# Fitting a nanobody to an acidic helix of arsenate reductase

An exposed helix that mixes acidic and nonpolar side chains poses a chemical problem: a binder must cover the greasy atoms without stripping water from carboxylates and leaving them unpaired. Arsenate reductase from Bowdeniella presented such a helix, flanked by loops, to a nanobody. All structures and effects described here were computed, by predicting each complex and assessing its interface, and none was measured.

Target sequence: MSETTIYHNAACSKSRAAMAELAGREVRVINYLATPPSRDELLELLSMLVDEPSALVRRGDSFIAAGLTRADVESAEQVATVLAEHPELMERPVIVARGRAIIGRPTSRVREFLTEG

Starting nanobody: QVQLQESGGGLVQAGGSLRLSCAASEHISDIFLMGWFRQAPGKEREFVAAIFWRSGNAYYADSVKGRFTISRDNAKRTQYLQMSSLKPEDTAVYYCAAVGRVPKYLRAGEYEYWGQGTQVTVSS

Structure prediction before any mutation:
């Protein structure tokens, strides 16, 4: 039974900062680019996410190049579909604990989340 | 028409164990999440445990973590709550709950289907 999970990208400074906040804890680390979450896993994550579903999708140049618009990523179901096909668009880090999940931006949010319980 | 049927409640001494079961009717077409809630007299219904139907991943209230285990059998459309190290404070009516859509959090307001409840009484 994992108490805390992080969806991590070591190339991302905020993701590395979140990892540092988790030091000394039992943590399951998911490299979501190497081991992309399935649509079902994403739906479970989205059901626990404090943020709106759309916040989990990065909307930079890659999003536009994929032909996506904001209307394509409004619901949890749409976001899960998009991210299962385009794991590179997933916002990171994501920290899961106690049946809740947050996007760890800014890093202080991670500290606050970890001290709540 | 009963859509969720609990069983397994009863009277037990403190430190004892009980196993609750909840079978989902075939009329519930999809199950995304099932769970248990409890309500003591004069209190709000509170979350106990939930299990994601497809993955089997489980989440617990802090008050029961380490003592209760939730599980499910997909083929029987049944979830279970194994309760151990029971305390008088665990005395309540326990309700089975289920939702077929993706909920916002694991809280009571998100569940579509509810059982009628089964009484658990823990004597000191």
């Amino acid at each position: 039974m994992s108490e805390t999970t992080i969806y991590h990208n070591a190339a991302c400074s905020k993701s590395r900062a979140a990892m540092a906040e988790l030091a000394g804890r039992e943590v399951r680390v998911i490299n979501y680019l190497a081991t992309p979450p399935s649509r079902d896993e994403l739906l479970e994550l989205l059901s626990m996410l404090v943020d709106e579903p759309s916040a989990l999708v990065r909307r930079g140049d890659s999003f536009i190049a994929a032909g996506l618009t904001r209307a394509d990523v409004e619901s949890a179901e749409q976001v899960a579909t998009v991210l299962a096909e385009h794991p590179e668009l997933m916002e990171r880090p994501v920290i899961v604990a106690r049946g809740r999940a947050i996007i760890g931006r800014p890093t202080s949010r991670v500290r606050e989340f970890l001290t709540e319980g | 028409q009963v859509q969720l049927q609990e069983s397994g409640g009863g009277l037990v001494q403190a430190g004892g164990s009980l196993r609750l079961s909840c079978a989902a009717s075939e009329h519930i077409s999809d199950i995304f999440l099932m769970g248990w809630f409890r309500q003591a007299p004069g209190k709000e219904r509170e979350f106990v445990a939930a299990i994601f139907w497809r993955s089997g991943n489980a989440y617990y209230a802090d008050s029961v973590k380490g003592r209760f285990t939730i599980s499910r059998d997909n083929a029987k459309r049944t979830q279970y709550l194994q309760m151990s190290s029971l305390k008088p404070e665990d005395t309540a009516v326990y309700y089975c709950a289920a939702v077929g859509r993706v909920p916002k959090y694991l809280r009571a307001g998100e569940y579509e289907y509810w059982g009628q409840g089964t009484q658990v009484t823990v004597s000191s």

Residues are numbered sequentially along each chain, not by an antibody scheme. Each mutant was made from the running best, initially the starting nanobody, and compared with it.

## CDR2 at the target's Glu44

Mutating serine 55 to arginine, in the nanobody's CDR2 loop, gave a large predicted loss. Ser55 had hydrogen-bonded to target Glu44. Arginine could in principle pair with that acid, but the mutant had no reliable pose, so the cause remained unclear.

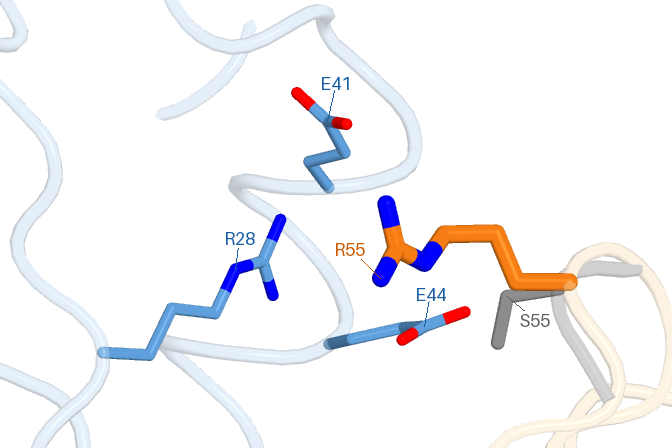
Serine 55 to arginine overlaid on the earlier pose, with the old side chain gray, the new one orange, and target Arg28, Glu41 and Glu44 blue. Throughout, dashed lines are the polar contacts of just the one model drawn; a bond that most other predictions lack is treated as absent in the text.

Changing phenylalanine 52 to asparagine, also in CDR2, was strongly disfavored by the calculation. The ring had rested against target Glu44 and Met48, and the mutant could not be placed with confidence. A small amide probably could not replace that broad nonpolar surface.

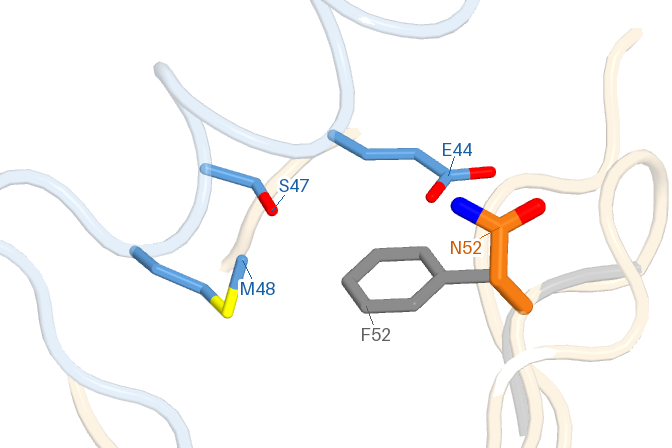
Phenylalanine 52 to asparagine, overlaid on the earlier pose beside target Glu44, Ser47 and Met48.

The mutation of phenylalanine 52 to tyrosine ranked far lower. Although the ring was retained, its packing against target Glu44 and Met48 gave way to an uncertain pose, suggesting little tolerance for even an added hydroxyl.

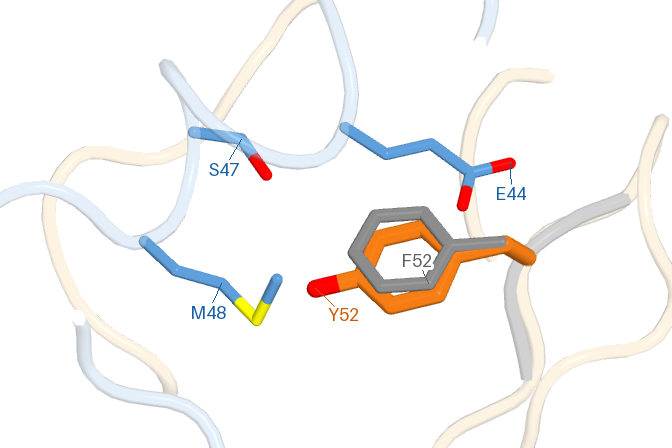
Phenylalanine 52 to tyrosine, overlaid on the earlier pose beside target Glu44, Ser47 and Met48.

## Around the end of the helix

In CDR3, tyrosine 105 to leucine gave a predicted gain and became the running best. Leucine kept the backbone-to-backbone hydrogen bond with target Ser47 but gave up the tyrosine's packing against Met48 and Val50.

Elsewhere, the binder's Val102 reached target Ala76, Lys104 bonded to the backbone of target Leu46, and Leu106 met target Arg100. The binder's Phe32 and Pro103 lost their packing with target Ser47, as did Phe52 with target Met48. The smaller side chain may have let CDR3 settle differently, with the new contacts outweighing the old.

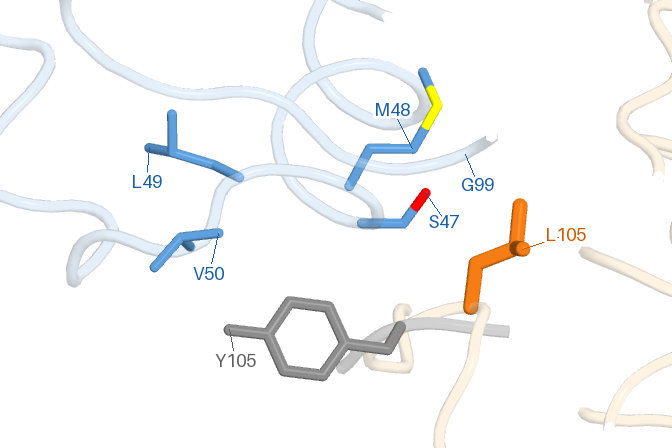
Tyrosine 105 to leucine, with target Ser47, Met48, Leu49, Val50 and Gly99.

Changing tyrosine 59 to glutamine in CDR2 was predicted to weaken binding greatly. Tyr59 had lain against target Met48 and Gly99, and no dependable complex emerged without it. Methionine and the exposed backbone at glycine both suit a flat ring, which a flexible amide presumably could not imitate.

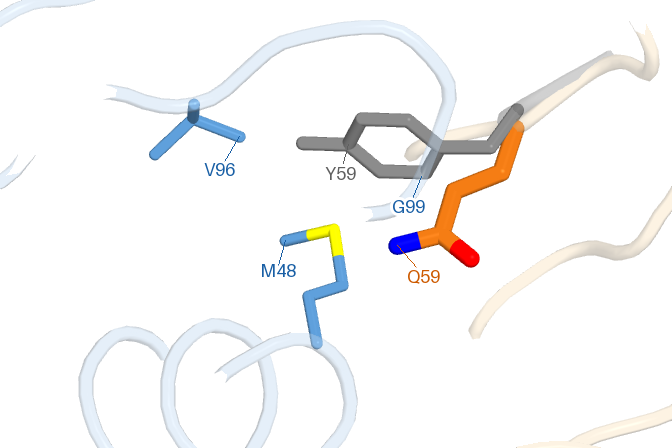
Tyrosine 59 to glutamine, overlaid on the earlier pose near target Met48, Val96 and Gly99.

The CDR3 mutation of proline 103 to alanine was strongly favored by the calculation, and it joined Leu105 in the running best. Proline had only grazed target Ser47, whereas alanine hydrogen-bonded to it through the backbone. Target Ser47 also regained packing from the binder's Phe32 and formed a further bond with the Leu105 backbone, while Val102 reached target Glu77.

Proline lacks a backbone NH and restricts the chain's shape. Restoring that donor, relaxing the loop, or both probably allowed the closer fit.

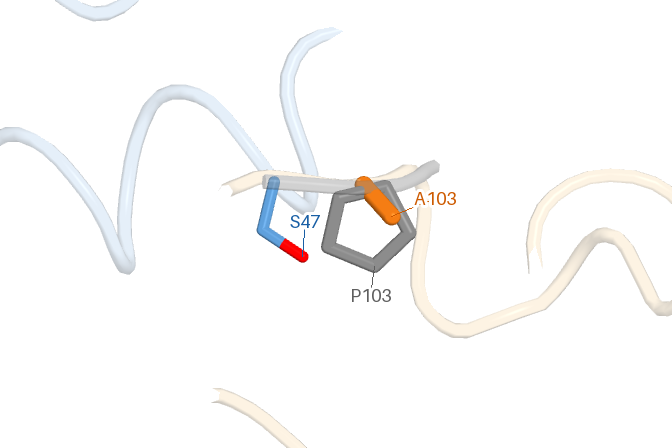
Proline 103 to alanine, with target Ser47.

## CDR1 and CDR2 along the helix face

Tried on this new background, phenylalanine 52 to asparagine again produced a large predicted loss. The ring had by now been lying against target Glu44 and Ser47, and its removal left the pose unresolved. The altered CDR3 apparently could not compensate.

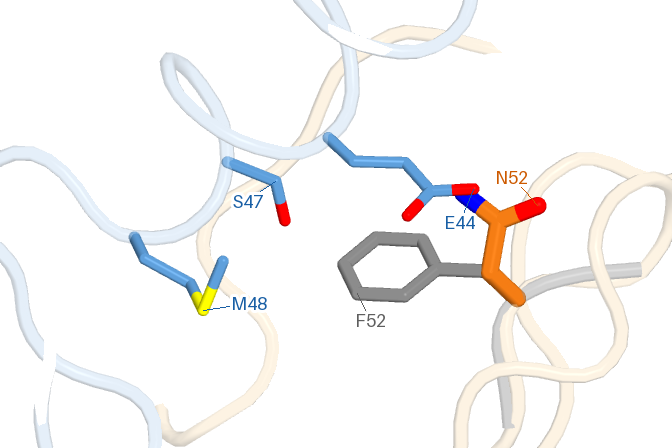
Phenylalanine 52 to asparagine, superimposed on the preceding design's pose with target Glu44, Ser47 and Met48.

Mutating arginine 54 to lysine in CDR2 left the ranking about level, so arginine stayed. Lysine preserved the salt bridge to target Asp40 and added packing against it, suggesting that either positive group could serve.

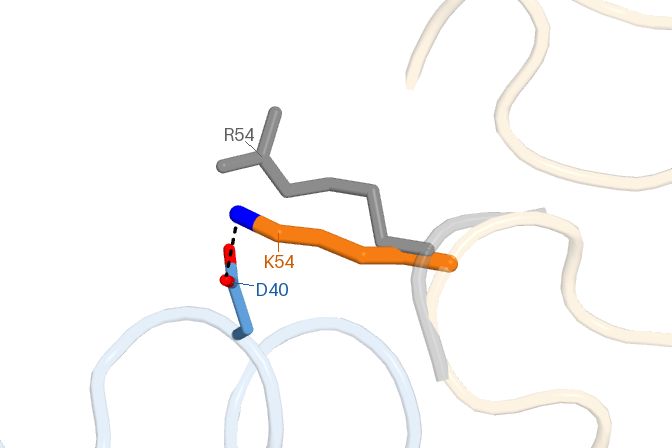
Arginine 54 to lysine, with target Asp40.

In CDR1, phenylalanine 32 to arginine ranked far lower. The ring had covered target Leu43 and Ser47, but arginine merely brushed Leu43. The binder's Val102 lost target Glu77, and Leu105 lost its extra bond to target Ser47 while gaining contact with Met48. A charged side chain was probably a poor cover for the target's leucine.

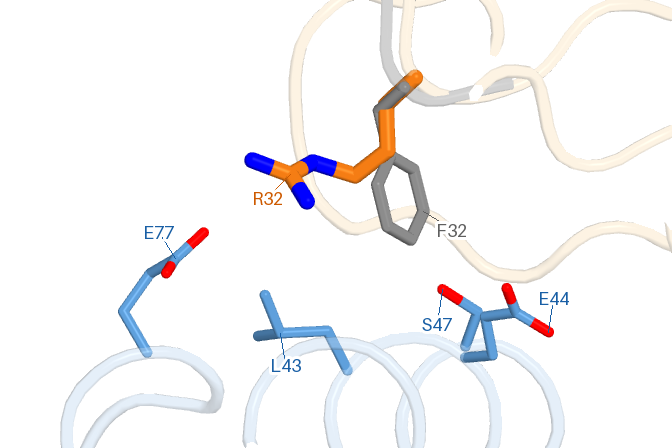
Phenylalanine 32 to arginine, with target Leu43, Glu44, Ser47 and Glu77.

The calculation disfavored serine 55 to histidine. Histidine kept a hydrogen bond to target Glu44 and added packing against Asp40 and Glu44, so the contacts did not explain the loss. Touching more of the target did not guarantee a higher rank.

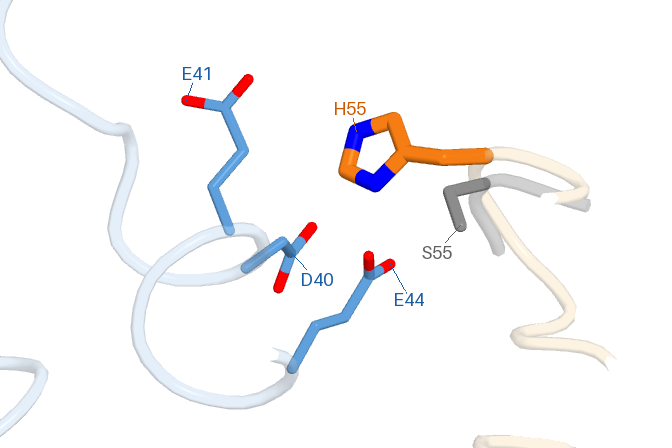
Serine 55 to histidine, with target Asp40, Glu41 and Glu44.

## Polar contacts with loop and helix

Changing lysine 104 to arginine in CDR3 made little predicted difference and was not kept. Lysine had bonded to the backbone of target Leu46 and Leu49, while arginine reached that of Leu49 and Asp51. The binder's Leu105 traded its extra bond to target Ser47 for packing against Met48. Backbone carbonyls are often exposed where a helix ends, and these seemed to accept either donor.

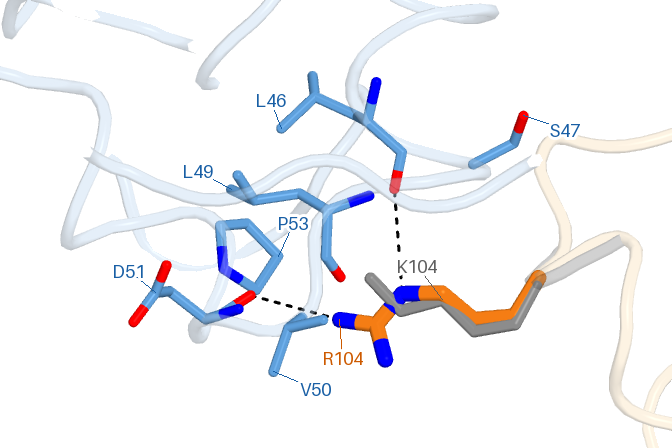
Lysine 104 to arginine, with target residues including Leu46, Leu49 and Asp51.

Serine 55 to arginine, now alongside Ala103 and Leu105, ranked about even with the running best, which retained serine. The hydrogen bond to target Glu44 became a salt bridge, with packing against Asp40, Glu41 and Glu44. The same mutation had been strongly disfavored in the starting nanobody, so its effect depended on the background. Perhaps the revised CDR3 held the pose well enough to accommodate it.

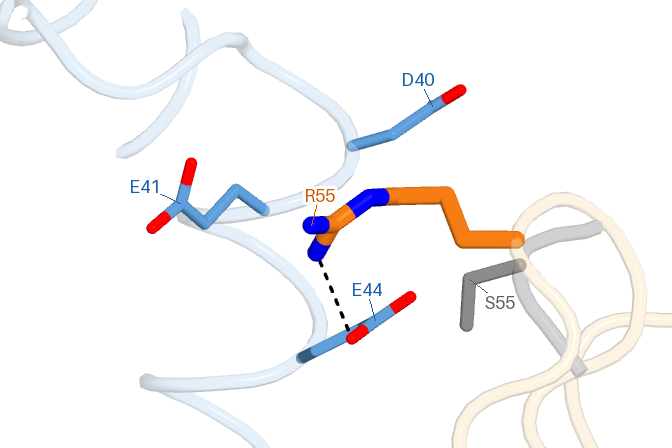
Serine 55 to arginine, with target Asp40, Glu41 and Glu44.

## The aromatic contacts

Mutating phenylalanine 32 to alanine was predicted to weaken binding sharply. The packing against target Leu43 and Ser47 disappeared, and alanine made no lasting contact. The binder's Leu105 again exchanged its extra bond to target Ser47 for contact with Met48. Taken with the arginine mutant, this pointed to loss of the ring as the shared cause.

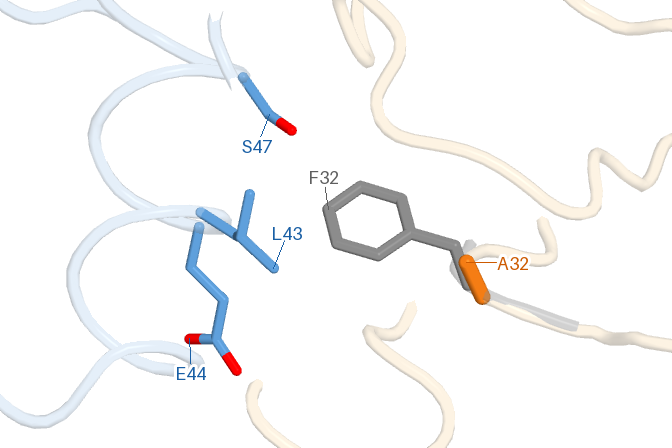
Phenylalanine 32 to alanine, with target Leu43, Glu44 and Ser47.

Tyrosine 59 to phenylalanine was roughly neutral in the calculation and was not carried forward. Both rings lay against target Met48 and Gly99. Set beside the glutamine mutant, this implied that the ring mattered and the hydroxyl was dispensable.

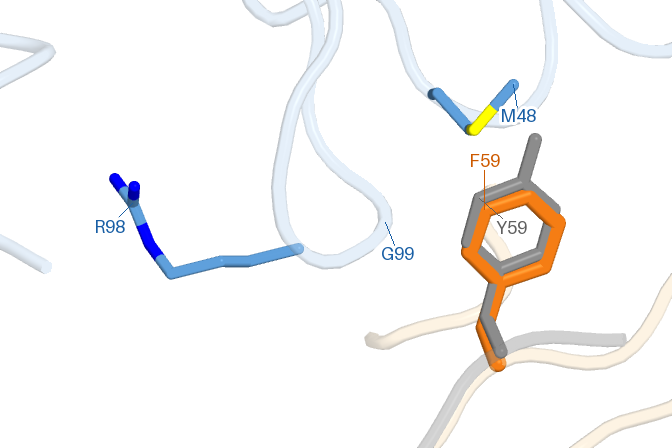
Tyrosine 59 to phenylalanine, with target Met48, Arg98 and Gly99.

Changing phenylalanine 52 to lysine brought a large predicted loss. With the ring gone from target Glu44 and Ser47, no trustworthy pose was found. Despite the nearby acids, a positive charge appeared to be no substitute for phenylalanine's shape.

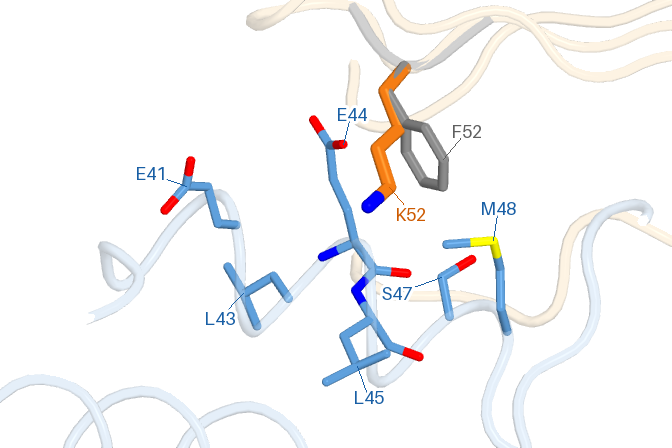
Phenylalanine 52 to lysine, overlaid on the earlier pose near target residues including Glu44, Ser47 and Met48.

## The rim at the target's Glu77

In CDR3, arginine 101 to lysine left the ranking essentially unchanged, and arginine was retained. Each side chain made only glancing contact with target Glu77, consistent with a peripheral role.

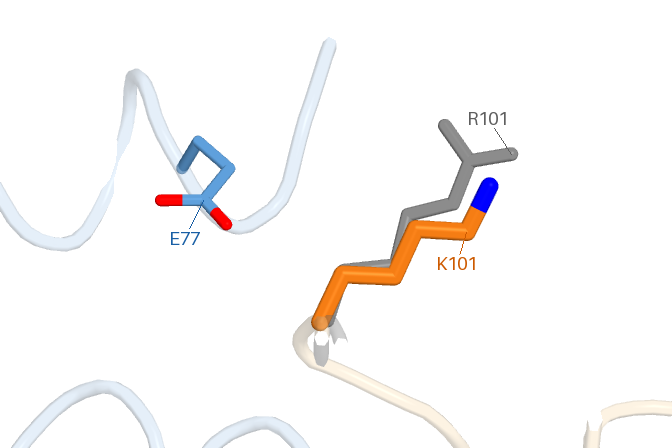
Arginine 101 to lysine, with target Glu77.

## The interface as a whole

The best design overall carried tyrosine 105 to leucine and proline 103 to alanine. It ranked far higher than the starting nanobody, and its interface was predicted with confidence.

Final nanobody: QVQLQESGGGLVQAGGSLRLSCAASEHISDIFLMGWFRQAPGKEREFVAAIFWRSGNAYYADSVKGRFTISRDNAKRTQYLQMSSLKPEDTAVYYCAAVGRVAKLLRAGEYEYWGQGTQVTVSS

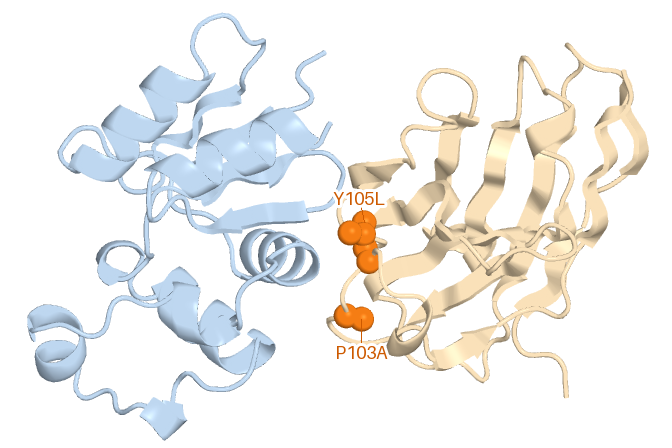
The final complex, with the target pale blue, the binder pale orange, and the side chains changed from the start as orange spheres.

The predictions favored a binder that laid aromatic rings along the target helix: Phe32 over target Leu43 and Ser47, Phe52 over target Glu44 and Ser47, and tyrosine or phenylalanine at 59 over target Met48 and Gly99. In CDR3 they favored alanine over proline at 103 and leucine over tyrosine at 105, with the backbone bonding to target Ser47 and the binder's Val102 and Leu106 packing on either side.

Around this core, lysine or arginine served at binder position 54, facing target Asp40, and at 104, facing target backbone. A small serine at 55 was enough to engage target Glu44, alongside the binder's untested Asn57. The changes to avoid were removing any of the three rings, adding a hydroxyl to Phe52, and placing histidine at 55. None of the added positive charges brought a predicted gain, even against this acidic surface.